# Side-chain swaps in a nanobody designed against ribonuclease P protein

The target is the ribonuclease P protein component from Candidatus Wolfebacteria.

Target sequence: MLQKFFRLPIQEWMKDKKSKTIAIKGNFFIVRKRENGKNFSRFGVLASAKVFRGAVKRNRIKRKIFEAIRVSGLCQIPGKDILISVLPVAAGLPEEKIMESLPIILEKI

Starting nanobody, numbered sequentially along the chain: DVQLQASGGGSVQAGGSLRLSCVASQNTPNHFYRGWYRQVPGSQRERVALIFFNGERIAGSVEGRFTISRDNAKNSIYLQMNNLKPEDSAVYYCRALEGKWYWGQGTQVTVSS

Predicted starting complex, target first:
Amino acid sequence: MLQKFFRLPIQEWMKDKKSKTIAIKGNFFIVRKRENGKNFSRFGVLASAKVFRGAVKRNRIKRKIFEAIRVSGLCQIPGKDILISVLPVAAGLPEEKIMESLPIILEKI
Amino acid sequence: DVQLQASGGGSVQAGGSLRLSCVASQNTPNHFYRGWYRQVPGSQRERVALIFFNGERIAGSVEGRFTISRDNAKNSIYLQMNNLKPEDSAVYYCRALEGKWYWGQGTQVTVSS
């Protein structure tokens, strides 16, 4: 599980109207990134009920994405706040299919 | 910093096989991401095969002909290339994520008709 120190506070992200946001869209994910001025990067994950009907499924996919980020070492990259959102086109797909595309979008961070 | 060394390229006739190797300088047996890419002059590098923490992915253009594997004791990944075609000719590169992104030096694969 990714340590809380490396987790993006999503409510603070949503309140920030001034920071330049770069968006990169993949098959099943959109990644939004901003500069944060820190010696490390933080990650947040959005998985809406429109994509995952049950809370158990939403929490499971979030945990898998956070674990992938933890083992990747991407938080060692300095200066980025990253918000990863699962796109609606992923609705109804097996989690394994969605997760197969994650490394591809992570290449663009 | 991690150094990646790719080897095993060469010339082969169509229908033949080659096995590429990529050795990393540091032993990190549970690397999240390692992969093979290839580049034809004038084009961008294209993804060929990946190993990541919970799976493997092979590009559709080489599915059924190429396989990727790893040997964690040797800190290596391999690309087995079977039934090679002239369109597989390219410089092949390995890539890894270890706190940041690394590229290896390329190894040339040439497939003649």

All structures and outcomes described here are computed predictions, plausible but untested by experiment.

## 1. R95K+W101Y

The double swap R95K+W101Y reduces predicted binding, so the starting nanobody remains the running best. In the binder's CDR3 loop, Trp101 originally rests against target Glu107, which Arg95 only grazes. The variant cannot be placed reliably on the target. Although charge and aromatic character are conserved, side-chain shape may matter around this glutamate.

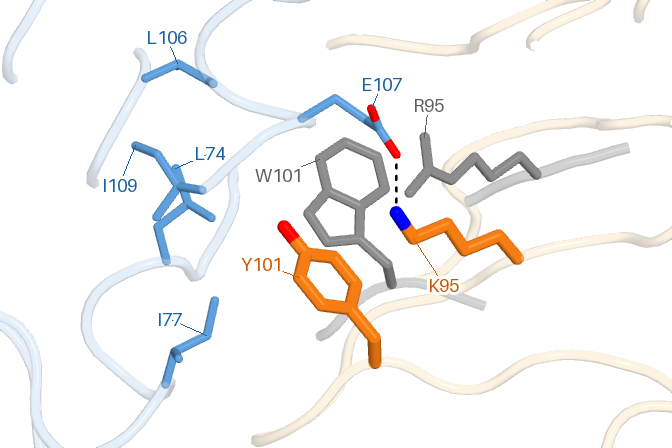
R95K+W101Y beside target Leu74, Ile77, Leu106 and Glu107, with old side chains in gray, new ones in orange and target residues in blue. These views use one predicted model apiece and draw its polar contacts as dashes; the discussion ignores those that don't recur across predictions.

## 2. F32Y+G99Q

With F32Y+G99Q, the design scores below the running best and is set aside. Phe32 in CDR1 lies against target Ala68, Val71 and Ser72, while Gly99 in CDR3 skims target Ser72, Gly73, Gln76 and Ile77. Both swaps add bulk and polarity, but no dependable complex emerges to show which is poorly tolerated.

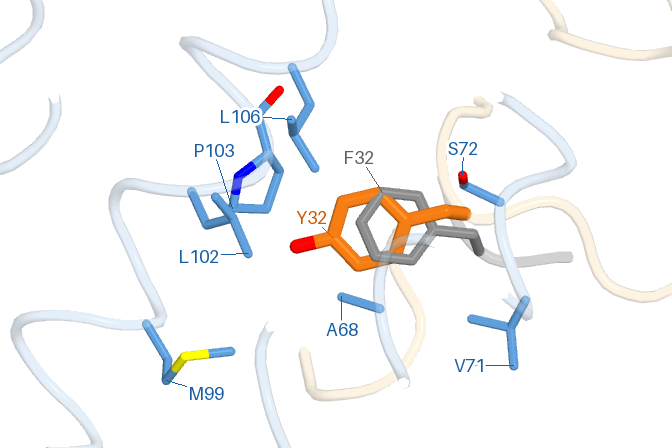
F32Y with target Ala68, Val71, Ser72 and Leu106.

## 3. L97F

L97F lowers predicted binding and is not kept. The CDR3 leucine sits against target Ser72 and Leu74, and the binding mode becomes uncertain with phenylalanine. Since both residues are hydrophobic, the likelier difficulty is fitting a broad, rigid ring where a smaller, branched chain sits.

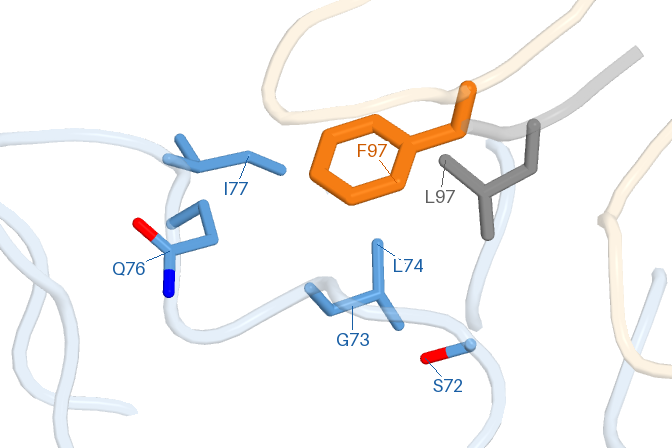
L97F near target Ser72, Leu74 and Ile77.

## 4. G99W

The G99W design scores below the running best, which is still the starting sequence. Binder Gly99 makes only glancing contact with the target stretch from Ser72 to Ile77, and the tryptophan variant has no well-defined placement. There may be too little room for an indole, or CDR3 may need glycine's backbone flexibility.

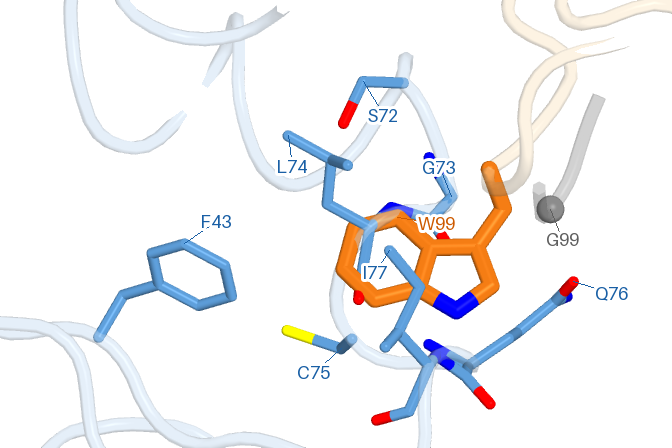
G99W laid onto the earlier design's pose, with target Ser72, Gly73, Gln76 and Ile77.

## 5. G55Y

G55Y improves predicted binding and becomes the running best. Gly55 in CDR2 has no stable contact with the target, whereas tyrosine reaches Glu96, Met99 and Glu100, plausibly helping by covering more surface. Elsewhere, binder Phe52 gains contact with target Ala68 and Leu102, and binder Phe53 with target Glu67, while binder Phe32 leaves target Leu106.

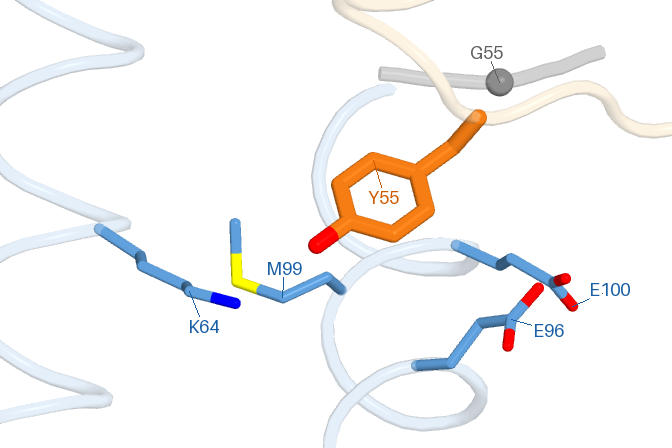
G55Y with target Lys64, Glu96, Met99 and Glu100.

## 6. F52V+Y55W

Predicted binding is reduced by F52V+Y55W, and both CDR2 swaps are dropped. In the running best, Phe52 meets a hydrophobic target patch of Ala68, Leu102, Pro103 and Leu106, and Tyr55 covers target Glu96, Met99 and Glu100. The new contacts are uncertain. Valine may underfill the first site, tryptophan may fit the second poorly, or both.

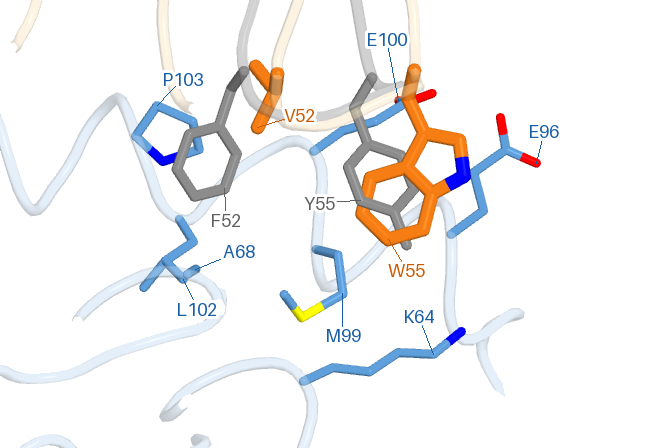
F52V+Y55W among target Ala68, Glu96, Met99, Glu100, Leu102 and Pro103.

## 7. R57D+G99A

R57D+G99A scores below the running best and is not carried forward. Arg57 in CDR2 leans on target Ile104, and Gly99 in CDR3 brushes the region around target Gly73. The variant has no trustworthy pose. Aspartate could be repelled by the acidic target helix bearing Glu100 and Glu107, but the loss of glycine could equally explain the result.

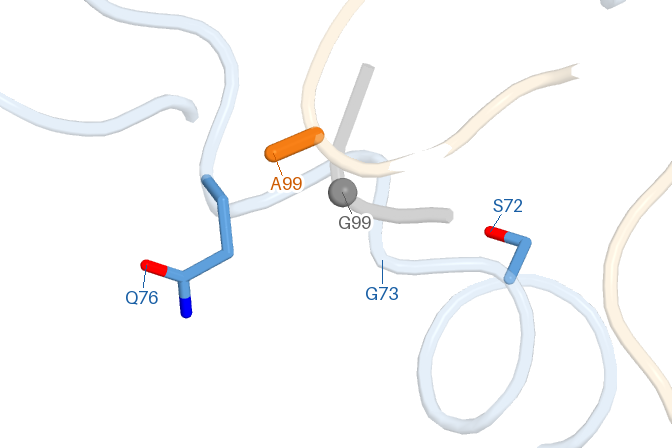
G99A beside target Ser72, Gly73 and Gln76.

## 8. F52S+W101M

F52S+W101M greatly reduces predicted binding, leaving the G55Y design as the running best. The binder gives up two aromatic side chains: Phe52 on the hydrophobic patch around target Leu102, and Trp101 against target Glu107. No reliable complex is obtained. A small, polar serine seems a poor match for that patch, although its effect cannot be separated from the methionine's.

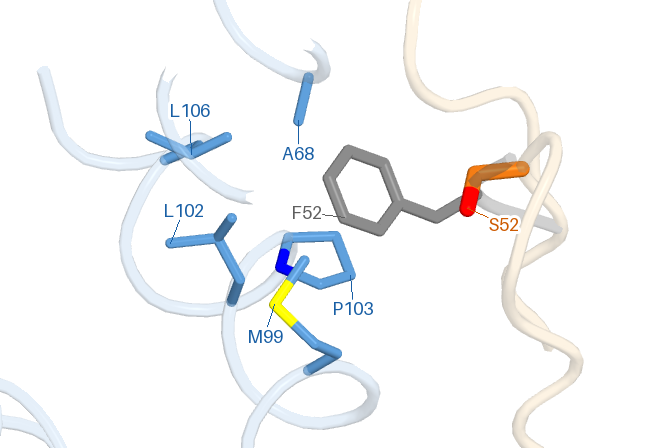
F52S laid onto the earlier design's pose, with target Ala68, Leu102, Pro103 and Leu106.

## 9. F32N

The F32N design scores far above the running best and replaces it. Phe32 in CDR1 touches target Ala68, Val71 and Ser72. Asparagine retains only Val71, but adds a hydrogen bond to its backbone.

Nearby, binder Asn30 and Tyr33 settle against target Ser72, with Asn30 bonding to its backbone. Binder Tyr33 loses a hydrogen bond to target Glu107, and binder Leu97 leaves target Ser72. The smaller amide probably lets CDR1 engage backbone groups exposed at the end of this target helix, which a phenyl ring cannot hydrogen-bond to.

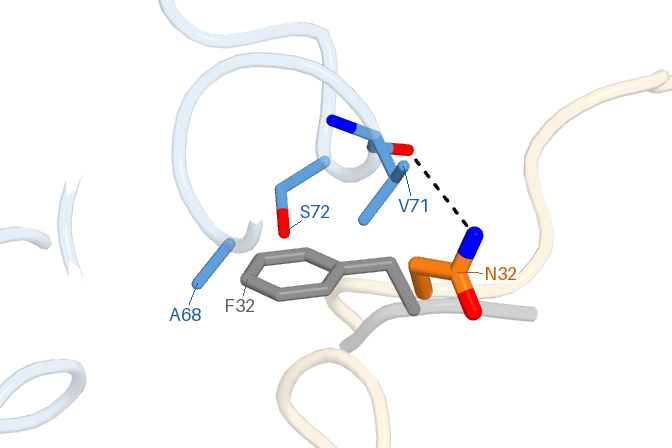
F32N with target Ala68, Val71 and Ser72.

## 10. N30Q+F52W

With N30Q+F52W, predicted binding falls sharply, and neither swap is kept. Beforehand, binder Asn30 bonds to the backbone of target Ser72, and binder Phe52 nestles among target Ala68, Ser72, Leu102, Pro103 and Leu106. The variant's position is unresolved. Each swap enlarges a side chain of similar chemistry, suggesting that at least one site is sensitive to size.

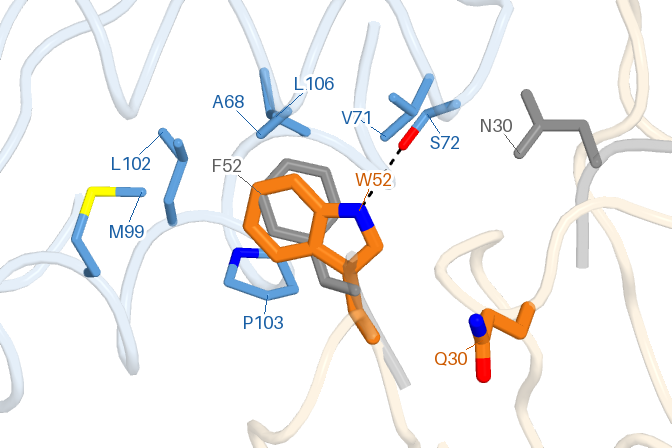
N30Q+F52W with target Ala68, Val71, Ser72, Leu102 and Pro103.

## 11. L97Y

L97Y scores far below the running best and is discarded. Leu97 in CDR3 now contacts target Leu74 and Ile77, whereas tyrosine yields no convincing arrangement. Together with the phenylalanine result, this suggests that these aliphatic target residues accommodate leucine more readily than an aromatic ring.

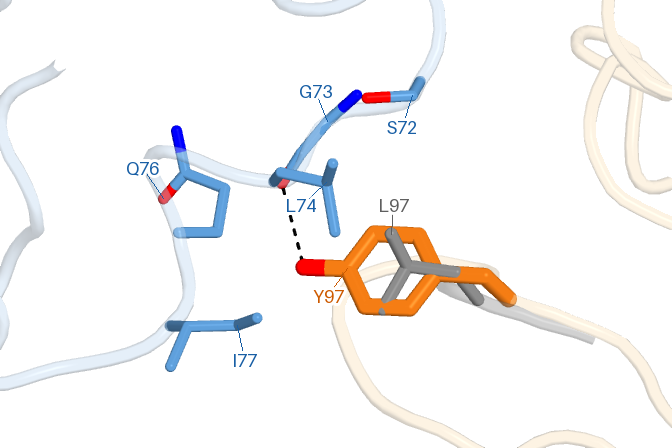
L97Y near target Leu74, Gln76 and Ile77.

## 12. R57T

Predicted binding is improved by R57T, which joins G55Y and F32N in the running best. Threonine preserves this CDR2 position's contact with target Ile104 and adds a hydrogen bond to the backbone of target Glu100. A short side chain with both a methyl and a hydroxyl appears suited to the two roles. Arginine's positive charge is evidently dispensable in the model.

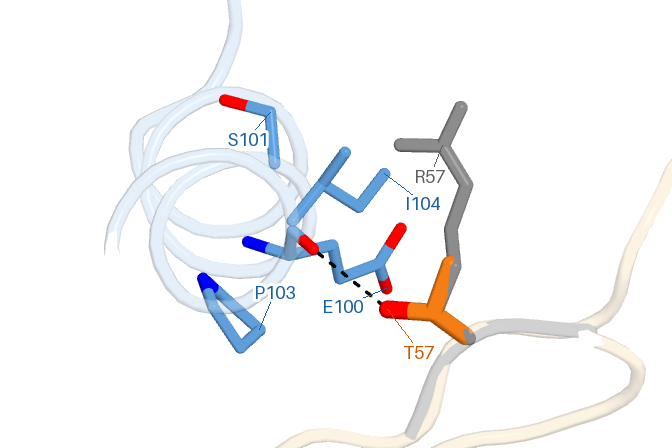
R57T with target Glu100, Ser101, Pro103 and Ile104.

## 13. N30A+R95Y

N30A+R95Y strongly reduces predicted binding, so the running best stands. At this stage, binder Asn30 hydrogen-bonds to the backbone of target Val71, and binder Arg95 forms a salt bridge with target Glu107. Alanine lacks the amide and tyrosine the charge, and the design cannot be positioned with confidence. Either loss could account for the decline.

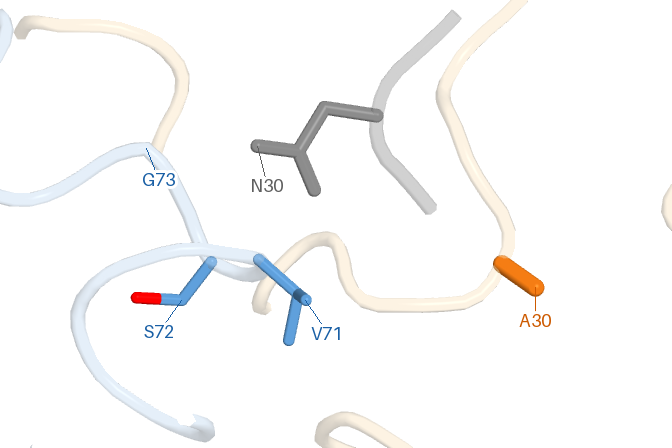
N30A laid onto the earlier design's pose, with target Val71, Ser72 and Gly73.

## 14. F52Y

The single swap F52Y scores far below the running best and is dropped. Phe52 in CDR2 is surrounded by target Ala68, Ser72, Leu74, Leu102 and Pro103. The tyrosine's contacts cannot be established, but its hydroxyl may crowd this largely nonpolar site or be buried without a partner. The valine, serine and tryptophan designs also fit a preference for phenylalanine, though each carries a second swap.

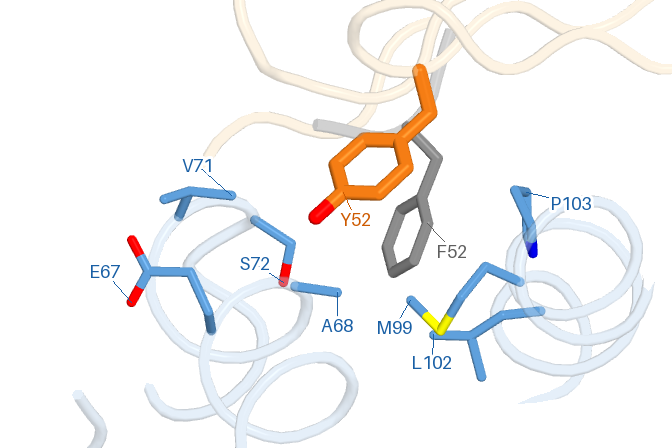
F52Y among target Ala68, Ser72, Leu102 and Pro103.

## 15. Y33F

Y33F leaves predicted binding essentially unchanged, and the running best keeps its tyrosine. Either ring at this CDR1 position lies against target Ser72, Leu74, Pro103, Leu106 and Glu107. Phenylalanine forfeits the hydrogen bonds to the target backbone at Pro103 and Glu107 with little apparent cost, so the ring probably supplies most of the benefit.

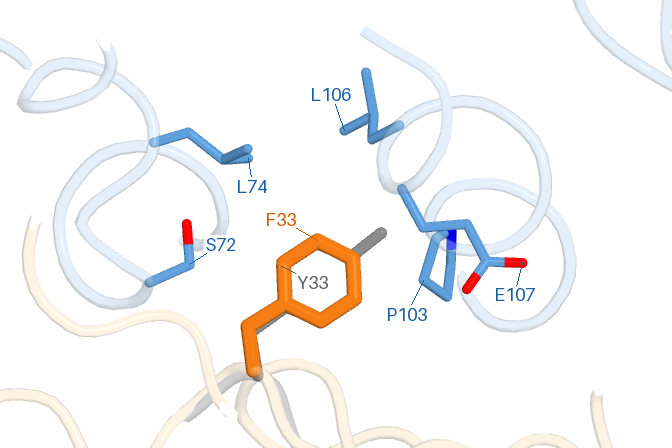
Y33F with target Ser72, Leu74, Pro103, Leu106 and Glu107.

## 16. N30G

Predicted binding is much reduced with N30G, which is not retained. Asn30 in CDR1 bonds to the backbone of target Val71 and touches Ser72, while glycine makes no lasting contact. Binder Asn32 also loses its bond to Val71, and binder Tyr33 leaves target Ser72 and Leu74, although it gains a hydrogen bond to Glu107. Asn30 therefore seems to hold the neighbouring part of CDR1 in place.

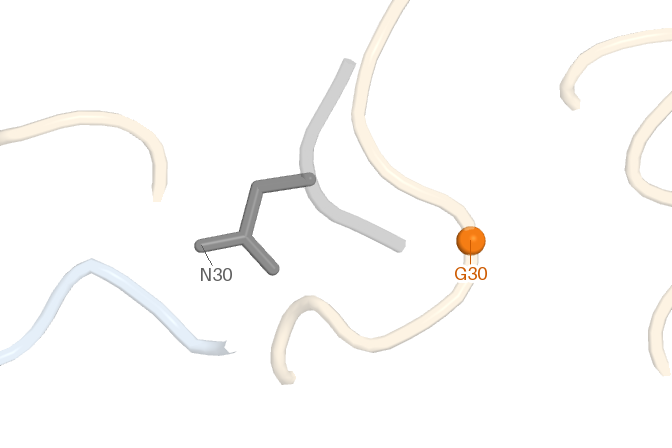
N30G, with the old binder laid onto the new pose.

## 17. N54P+E56T

The N54P+E56T design scores above the running best, and both CDR2 swaps are carried forward. Position 54 has no persistent target contact before or after, and position 56 only grazes target Glu100 in either form. Binder Phe52 gains target Leu106, while packing is lost between binder Tyr37 and target Glu107, and between binder Phe53 and target Glu67 and Ala68.

These contacts do not clearly explain the gain. Proline may stiffen the loop, or removing glutamate may ease repulsion from target Glu100, but neither swap is tested alone.

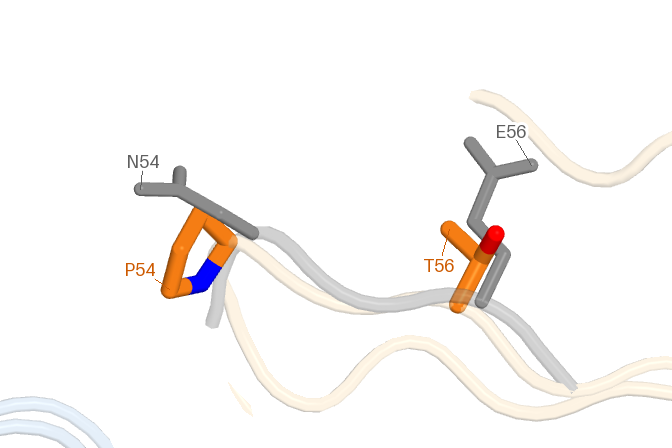
N54P+E56T in the binder.

## 18. L50Y

L50Y reduces predicted binding by a wide margin and is not adopted. Leu50 in CDR2 fits against target Pro103, Ile104 and Glu107. Tyrosine keeps only Pro103 and adds a hydrogen bond to the backbone of target Glu100.

Binder His31, Tyr37 and Tyr55 gain contacts with target Val71, Glu107 and Glu100, respectively. However, binder Tyr33 loses target Ser72 and Leu74, along with its bond to the Pro103 backbone. The larger ring seems to disturb central packing that the new contacts cannot replace.

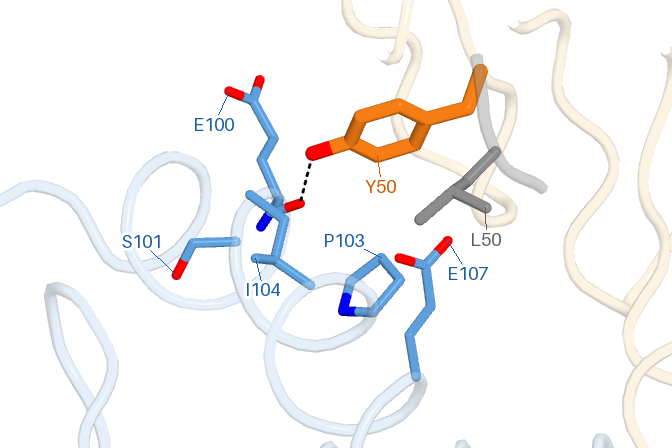
L50Y with target Glu100, Pro103, Ile104 and Glu107.

## The best design and what the predictions favor

The best design overall carries F32N+N54P+G55Y+E56T+R57T. Its predicted binding is greatly improved over the start, and its interface is modelled with confidence.

Final sequence: DVQLQASGGGSVQAGGSLRLSCVASQNTPNHNYRGWYRQVPGSQRERVALIFFPYTTIAGSVEGRFTISRDNAKNSIYLQMNNLKPEDSAVYYCRALEGKWYWGQGTQVTVSS

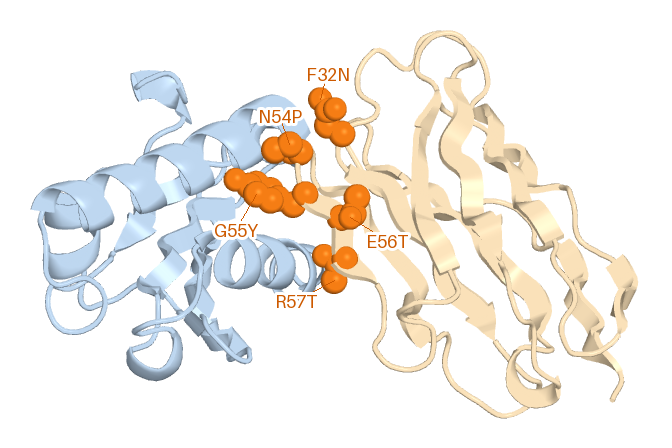
The whole final complex, with the target in pale blue, the binder in pale orange and side chains that differ from the start as orange spheres.

The predictions favor a closely fitted hydrophobic centre. Binder Phe52 occupies the patch around target Ala68, Leu102, Pro103 and Leu106, and binder position 33 supplies a second ring, either tyrosine or phenylalanine. Leucine suits binder position 50, against target Pro103 and Ile104, and position 97, against target Leu74 and Ile77.

Around this centre, the model prefers short polar side chains that reach the target backbone: binder Asn30 and Asn32 at the Val71 and Ser72 end of one helix, and binder Thr57 at Glu100. Binder Tyr55 extends the interface to target Met99, and Pro54 with Thr56 is favored as a pair. Target Glu107 receives salt bridges from binder Arg47 and Arg95, a hydrogen bond from Tyr37 and packing from Trp101, although no design isolates their contributions.

The predictions argue against aromatic replacements for binder Leu50 or Leu97, a hydroxyl on Phe52, and removal of the Asn30 side chain. They also favor keeping binder Gly99, though only tryptophan is tested there alone. Added bulk improves predicted binding at position 55, which initially makes no steady contact, but tends to reduce it where the binder already fits against the target.